User: The target is a cupin domain-containing protein from Halobacterium.

Target sequence: MTASETASHVVRRASDVEYETVDAADGMRKGVLLDDSDGAPNFAMRRFVLESGASVPEHTNEVEHEQYVLAGEYTVGIEGETYEVSAGDSLLVPAGAVHWYENDGDEEGAFICVVPNGDDSIELVE

Starting binder: QNMTKEQALAIQRYLRRELKAARRAGDTERAAIFKGMLDAVKKKRREEIRAENLANPERAKDLP

This is the structural model for those sequences.
């Protein structure tokens, strides 16, 4: 039995994170912090930005999303319930749950989102 | 395309700021006007983005 192999370590500097617009939403940007391309086999860690006025339509994901709010105050809808969240709050959006986001405030919102690696099929809700 | 998205965000920010200012001033009539305008713009934009996404479903791959 050989020793198990471990992924190489990574420290990614904030300035090296590339952010891209989330085309399916208004005012949302996505930065991949760490994922399987870095040798992280189980989870991807992403940081999302919700500009003032951002709107993300109702959708579902095939995997659960664990979230931690970094900044701002914004609204999350999950399975028909509405929550106002702010920095320090944590969320679990279960696989298959219908959810949406809106930032009706004047300040930018941001959150960390951790998902299992793998196929995350997304369905838009009519 | 991008100009439409940017315009929608700018108009909503303007209306939100006017609504907040009216509320701070206790001007309930102006607050109701700006609230109505904001709600209408948001509804229209939600309908537009839904239509755009149905035409380009691959865009949804980034939704959290």
């Amino acid at each position: 039995m050989t020793a198990s192999e471990t992924a190489s370590h990574v420290v990614r500097r904030a300035s090296d994170v590339e952010y891209e617009t989330v085309d399916a939403a208004d005012g949302m940007r996505k930065g991949v912090l760490l994922d399987d391309s870095d040798g992280a086999p189980n989870f991807a860690m992403r940081r999302f930005v919700l500009e003032s006025g951002a709107s993300v339509p109702e959708h579902t994901n095939e995997v659960e999303h664990e979230q931690y709010v970094l900044a701002g105050e914004y609204t999350v809808g999950i399975e028909g319930e509405t929550y106002e969240v702010s920095a320090g709050d944590s969320l679990l959006v279960p696989a298959g749950a219908v959810h949406w986001y809106e930032n009706d405030g004047d300040e930018e919102g941001a959150f960390i989102c951790v998902v299992p690696n793998g196929d995350d099929s997304i369905e838009l809700v009519e | 395309q991008n100009m439409t998205k940017e315009q929608a965000l700018a108009i909503q920010r303007y209306l939100r700021r006017e609504l907040k200012a009216a509320r701070r001033a206790g001007d309930t009539e102006r607050a109701a006007i700006f609230k109505g305008m904001l709600d209408a713009v948001k509804k229209k934009r939600r309908e537009e983005i839904r239509a755009e996404n149905l035409a380009n479903p691959e865009r949804a791959k980034d939704l959290p």

Every structure and binding outcome discussed here is a computational prediction, not a measurement.

What consequence does R13Q have for binding to the target?

Advisor: Binding is predicted to become stronger. In the binder's first helix, R13 rests against target S52 and hydrogen-bonds to its backbone. Glutamine keeps only the hydrogen bond, while binder K5 gains a salt bridge to target D26. A smaller, neutral donor may let the helix settle more comfortably. This mutant becomes the running best.

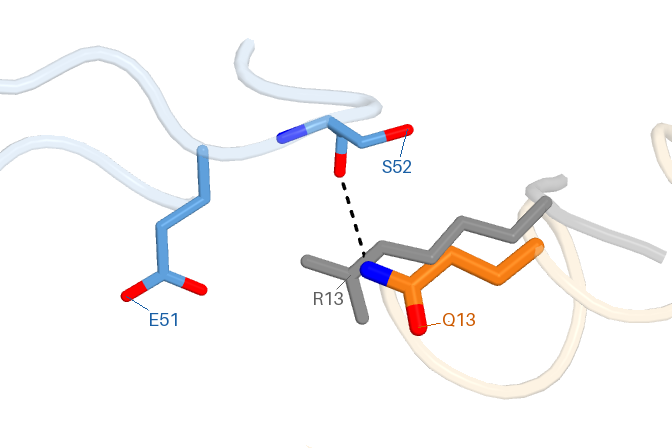
R13Q beside target E51 and S52, with the old side chain gray, the new one orange and target residues blue. In every panel, a dashed line is a polar contact in that particular model; some don't hold up in repeat predictions, and the text doesn't count them.

User: Is L9Q harmful or helpful to the complex?

Advisor: Neither; it is predicted to be roughly neutral. L9, in the first helix, lies against target G27 and G53, whereas glutamine finds no lasting partner. That small hydrophobic contact seems dispensable. The running best keeps L9.

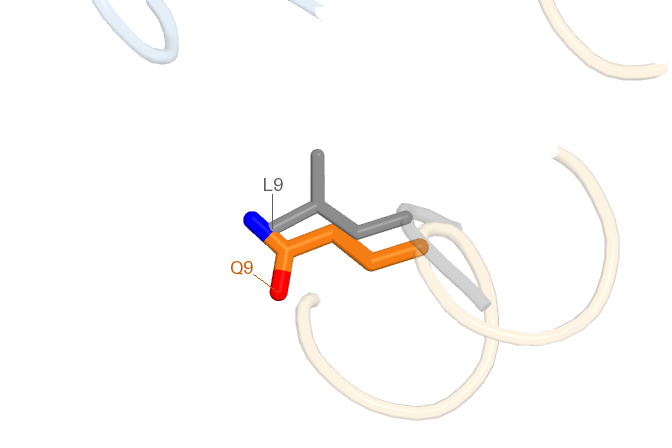
L9Q, with the old binder laid onto the new pose and no target residue near enough to draw.

User: Does A60S make this a weaker binder?

Advisor: Yes, weaker in the prediction. A60, in the binder's C-terminal loop, sits against target L124. Serine loses that contact and only grazes target A24, probably because a hydroxyl suits this nonpolar surface poorly. A60 stays.

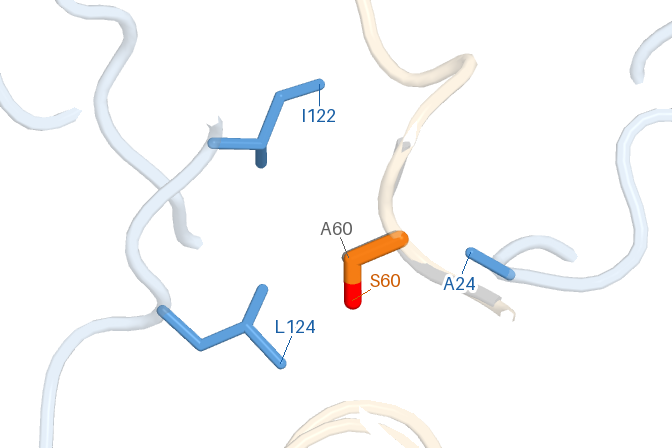
A60S near target A24, I122 and L124.

User: Would K42E hurt the binder's grip on the target?

Advisor: Yes, it is expected to weaken binding. K42, in the second helix, forms a salt bridge with target D104. Glutamate touches target E102 but puts a negative charge near both E102 and D104, so repulsion is the likely cost. The substitution is dropped.

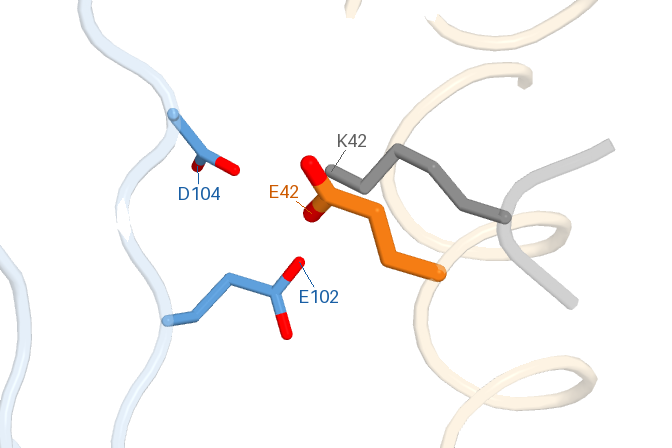
K42E beside target E102 and D104.

User: What does K5V do to binding?

Advisor: Predicted binding is essentially unchanged. K5, early in the first helix, hydrogen-bonds to the backbone of target D23 and A25 and pairs with D26. Valine merely leans on D26, and the binder also loses Q13's hydrogen bond to target S52. The lysine's polar contacts apparently add little, though the running best retains K5.

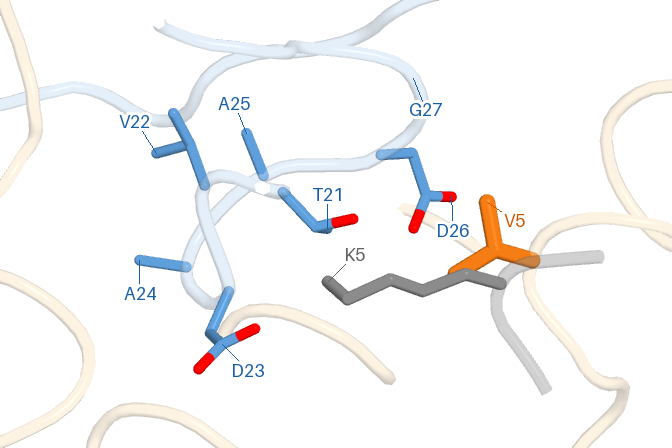
K5V along the target stretch from T21 to G27.

User: Does R59I help or harm the complex?

Advisor: It is predicted to be very harmful. R59, in the binder's loop, lies against target D23 and A24 and hydrogen-bonds to the D23 backbone. An isoleucine side chain cannot donate such a bond, but the mutant cannot be placed reliably on the target, so the cause is uncertain. R59 stays.

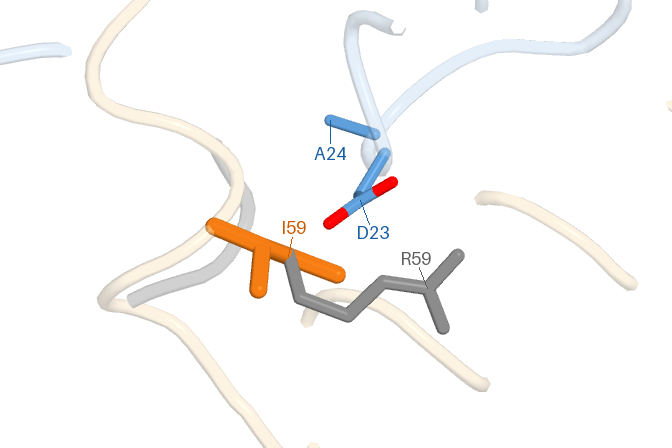
R59I beside target D23 and A24.

User: Is the binder weaker with R45F?

Advisor: Yes, it is predicted to be far weaker. R45 reaches from the second helix to form a salt bridge with target D26. Phenylalanine has no charge to offer, which may explain the loss, although the mutant has no trustworthy bound structure to inspect. R45 is kept.

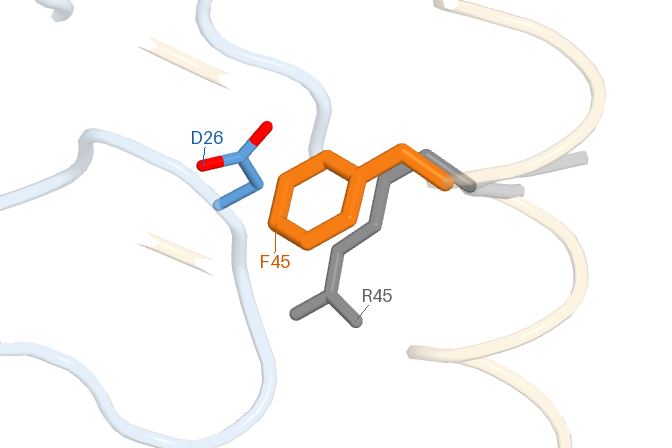
R45F beside target D26.

User: Would L63A loosen the binder's hold?

Advisor: Yes, the modelled hold weakens. Loop residue L63 nestles against target A24, H59 and I122, and its backbone hydrogen-bonds to N61. Alanine keeps all but the A24 contact, and probably fills this largely hydrophobic site too sparsely. The leucine remains.

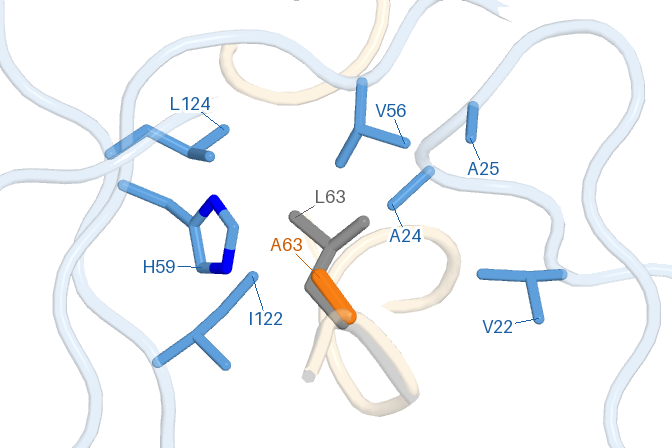
L63A among target residues including A24, H59 and I122.

User: What effect does P64W have on binding?

Advisor: Binding is computed to become weaker. P64, the binder's last residue, tucks among target M28, F48, Y101 and F111, with its backbone hydrogen-bonded to H59, H99 and Y101. Tryptophan leaves this pocket for target R46, V115, D120 and I122, bonding through its backbone to target K30 and R46. Binder D62 also loses its salt bridge to that K30. The indole is presumably too large for the pocket, and P64 stays.

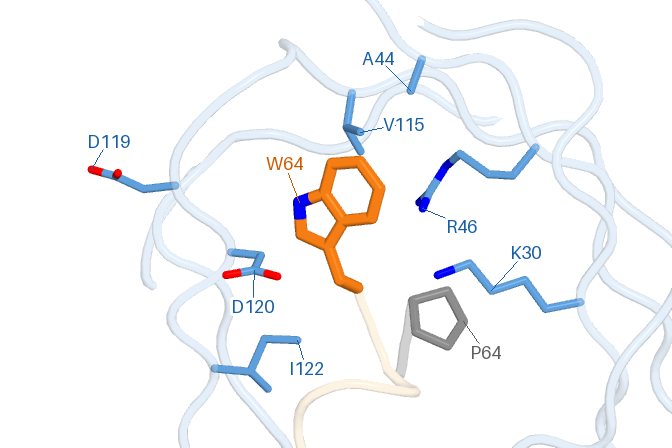
P64W near target K30, R46, V115, D120 and I122, with the old binder laid onto the new pose.

User: Is Q13N harmful or helpful?

Advisor: Harmful, according to the prediction. Q13 hydrogen-bonds to the backbone of target S52, while asparagine, one methylene shorter, makes no stable contact. Shorter reach may contribute, but K5V loses the same bond without a penalty, so that explanation is incomplete. The running best keeps Q13.

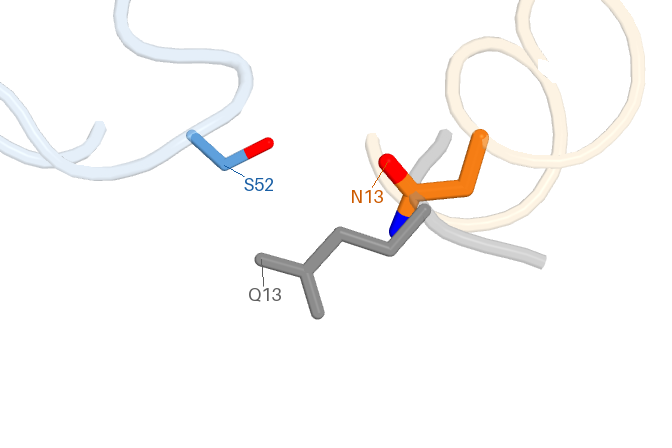
Q13N beside target S52.

User: Does L63W make the binder weaker?

Advisor: Yes, predicted binding is much weaker. Tryptophan retains the leucine's contacts and adds target V56, P57 and L124. However, binder A60 comes away from target L124, D62 from target V22, and Q13 from target S52. The bulky ring may displace its neighbors. Together with L63A, this suggests a site suited to a medium-sized side chain, and L63 stays.

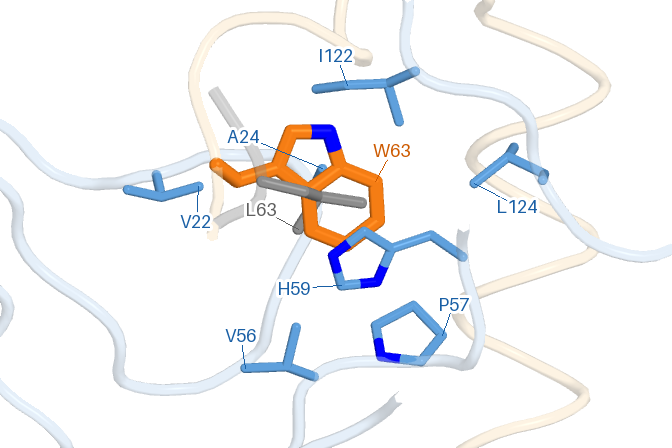
L63W among target V22, A24, V56, P57, H59, I122 and L124.

User: Would Q12K hurt the binder's grip?

Advisor: No, it is predicted to improve it greatly. Q12, in the first helix, only brushes target G53. Lysine hydrogen-bonds to the G53 backbone and forms a salt bridge with target E102. Its length and positive charge seem well matched to this acidic patch, turning a nearly idle position into a useful one. Q12K joins R13Q in the running best.

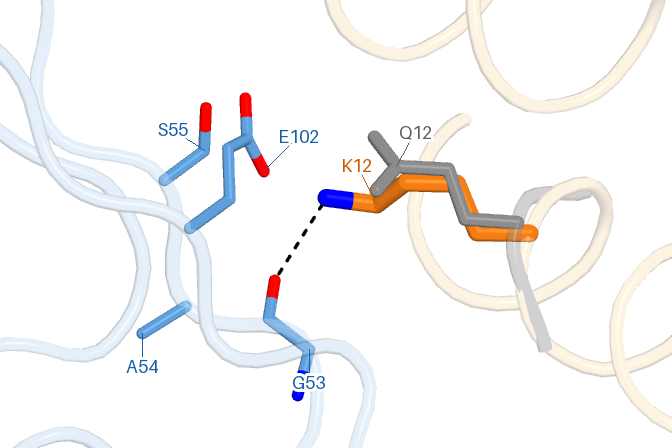
Q12K near target G53, A54, S55 and E102, with the old binder laid onto the new pose.

User: What consequence does A21R have?

Advisor: None to speak of; predicted binding is about the same. Neither alanine nor arginine at this first-helix position keeps contact with the target. Extra positive charge appears to need a partner within reach. A21R is not carried forward.

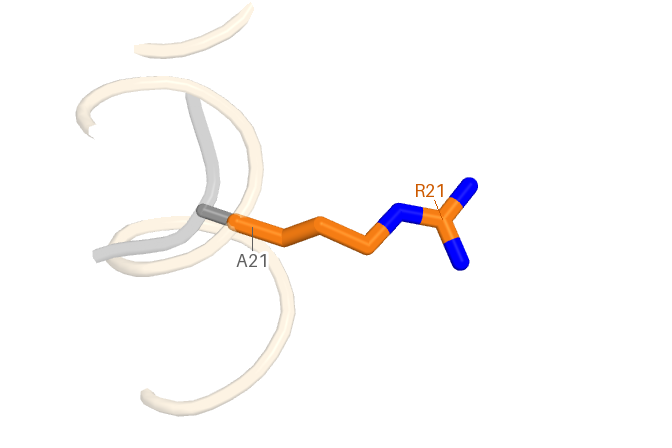
A21R, with no target residue close enough to draw.

User: Is K5F good or bad for the complex?

Advisor: Neither, as modelled. In the running best, K5 now simply rests on target D26. Phenylalanine covers D26 and G27, while binder K12 loses its salt bridge to target E102. These changes may offset each other, or that bridge may be only part of what K12 offers. The running best is unchanged.

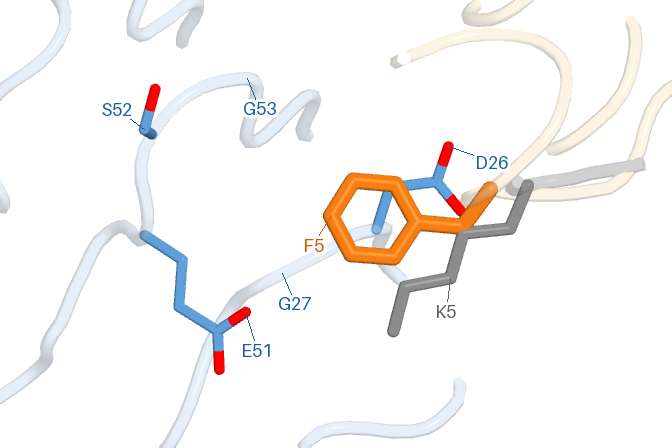
K5F near target D26, G27, E51, S52 and G53.

User: Does K5M give a weaker binder?

Advisor: Not weaker, just about equivalent in the prediction. Methionine lies on target D26 as lysine does, and binder L54 loses its contact with target E126 at no evident cost. With valine, phenylalanine and methionine all tolerated, position 5 looks permissive. K5 remains.

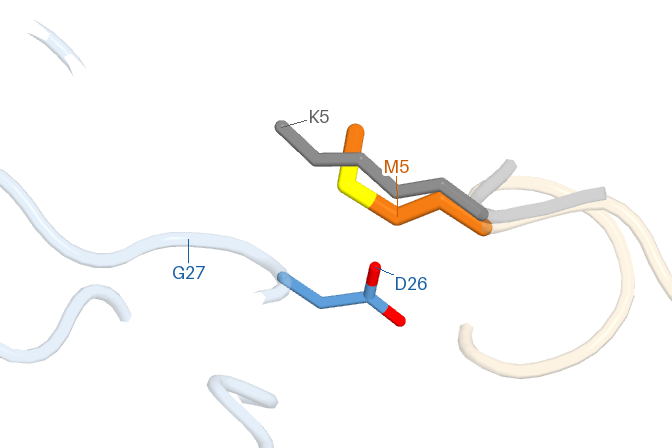
K5M beside target D26 and G27.

User: Would R45K hurt the hold on the target?

Advisor: Yes, it is expected to weaken binding. Lysine preserves the salt bridge to target D26, but binder K20 loses its own to target D106. The local contacts do not explain the decline. Since R45F also fares poorly, arginine's reach and broad guanidinium group may matter as well as its charge. R45 stays.

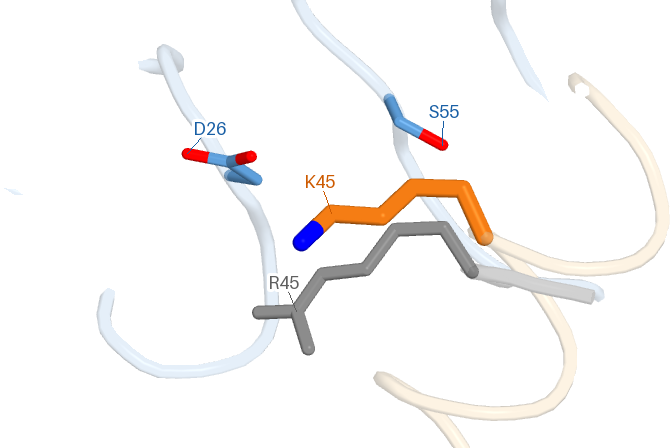
R45K near target D26 and S55.

User: How does K42G affect binding?

Advisor: Predicted binding becomes stronger. Glycine gives up the lysine's salt bridge to target D104 and only skims S55 and E102. Meanwhile binder K12 gains a hydrogen bond to target S55, and binder R16 and L38 settle against target G105 and D104, respectively. Removing the side chain may let these neighbors approach, without the repulsion suspected for K42E. This mutant becomes the running best.

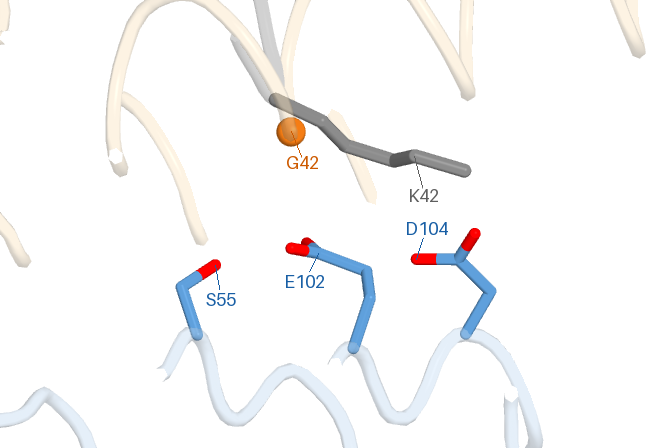
K42G near target S55, E102 and D104.

User: Is A60V helpful or harmful?

Advisor: Roughly neutral, by the prediction. Valine keeps this loop position's contact with target L124 and adds I122. Set beside A60S, this suggests that a small nonpolar side chain is sufficient here. The running best keeps A60.

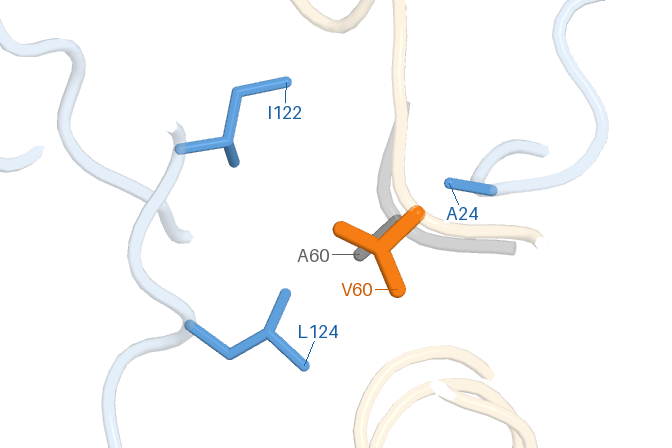
A60V near target A24, I122 and L124.

User: Does I49L weaken the binder?

Advisor: No, computed binding is about equivalent. I49, in the second helix, lies across target D26, S55 and P57. Leucine touches the same residues plus A25, so this surface seems to accept either shape. I49 stays.

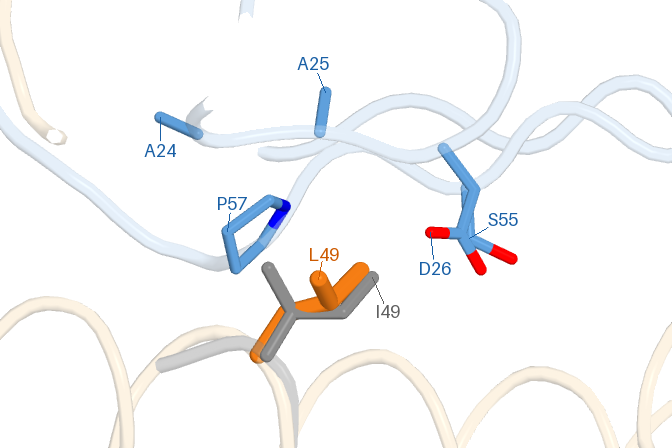
I49L among target A24, A25, D26, S55 and P57.

User: Which design is best overall?

Advisor: The one carrying Q12K, R13Q and K42G. It is predicted to bind far better than the starting binder, and its interface is modelled with confidence.

Final binder: QNMTKEQALAIKQYLRRELKAARRAGDTERAAIFKGMLDAVGKKRREEIRAENLANPERAKDLP

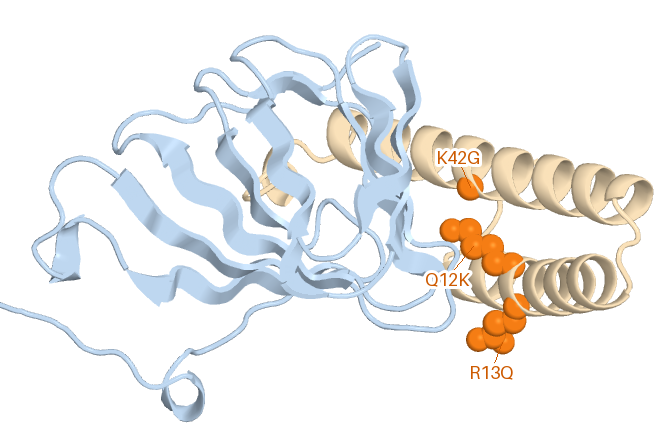
The whole final complex, with the target pale blue, the binder pale orange and side chains that differ from the start as orange spheres.

User: What does this target want from a binder?

Advisor: The predictions favor a closely fitted C-terminal loop: P64 in the target's aromatic-rich pocket, a medium-sized hydrophobic residue like L63, a small nonpolar one at 60, and R59 bonded to the backbone of target D23.

On the helices, they favor well-placed positive charges, especially K12 by target E102 and R45 by target D26. Binder R16, K20, R46 and R50 also form salt bridges, though no mutant tests them. Glycine is preferred at 42, probably because it leaves room. Glutamine does best among the residues tried at 13, despite having no steady target contact in the final model. Positions 5, 9, 21 and 49 tolerate the substitutions tried.

The predictions argue against a negative charge at 42, serine at 60, alanine at 63, tryptophan at 63 or 64, and replacing R45 or R59. Added contacts alone are a poor guide, since a larger side chain can touch more of the target while unsettling its neighbors.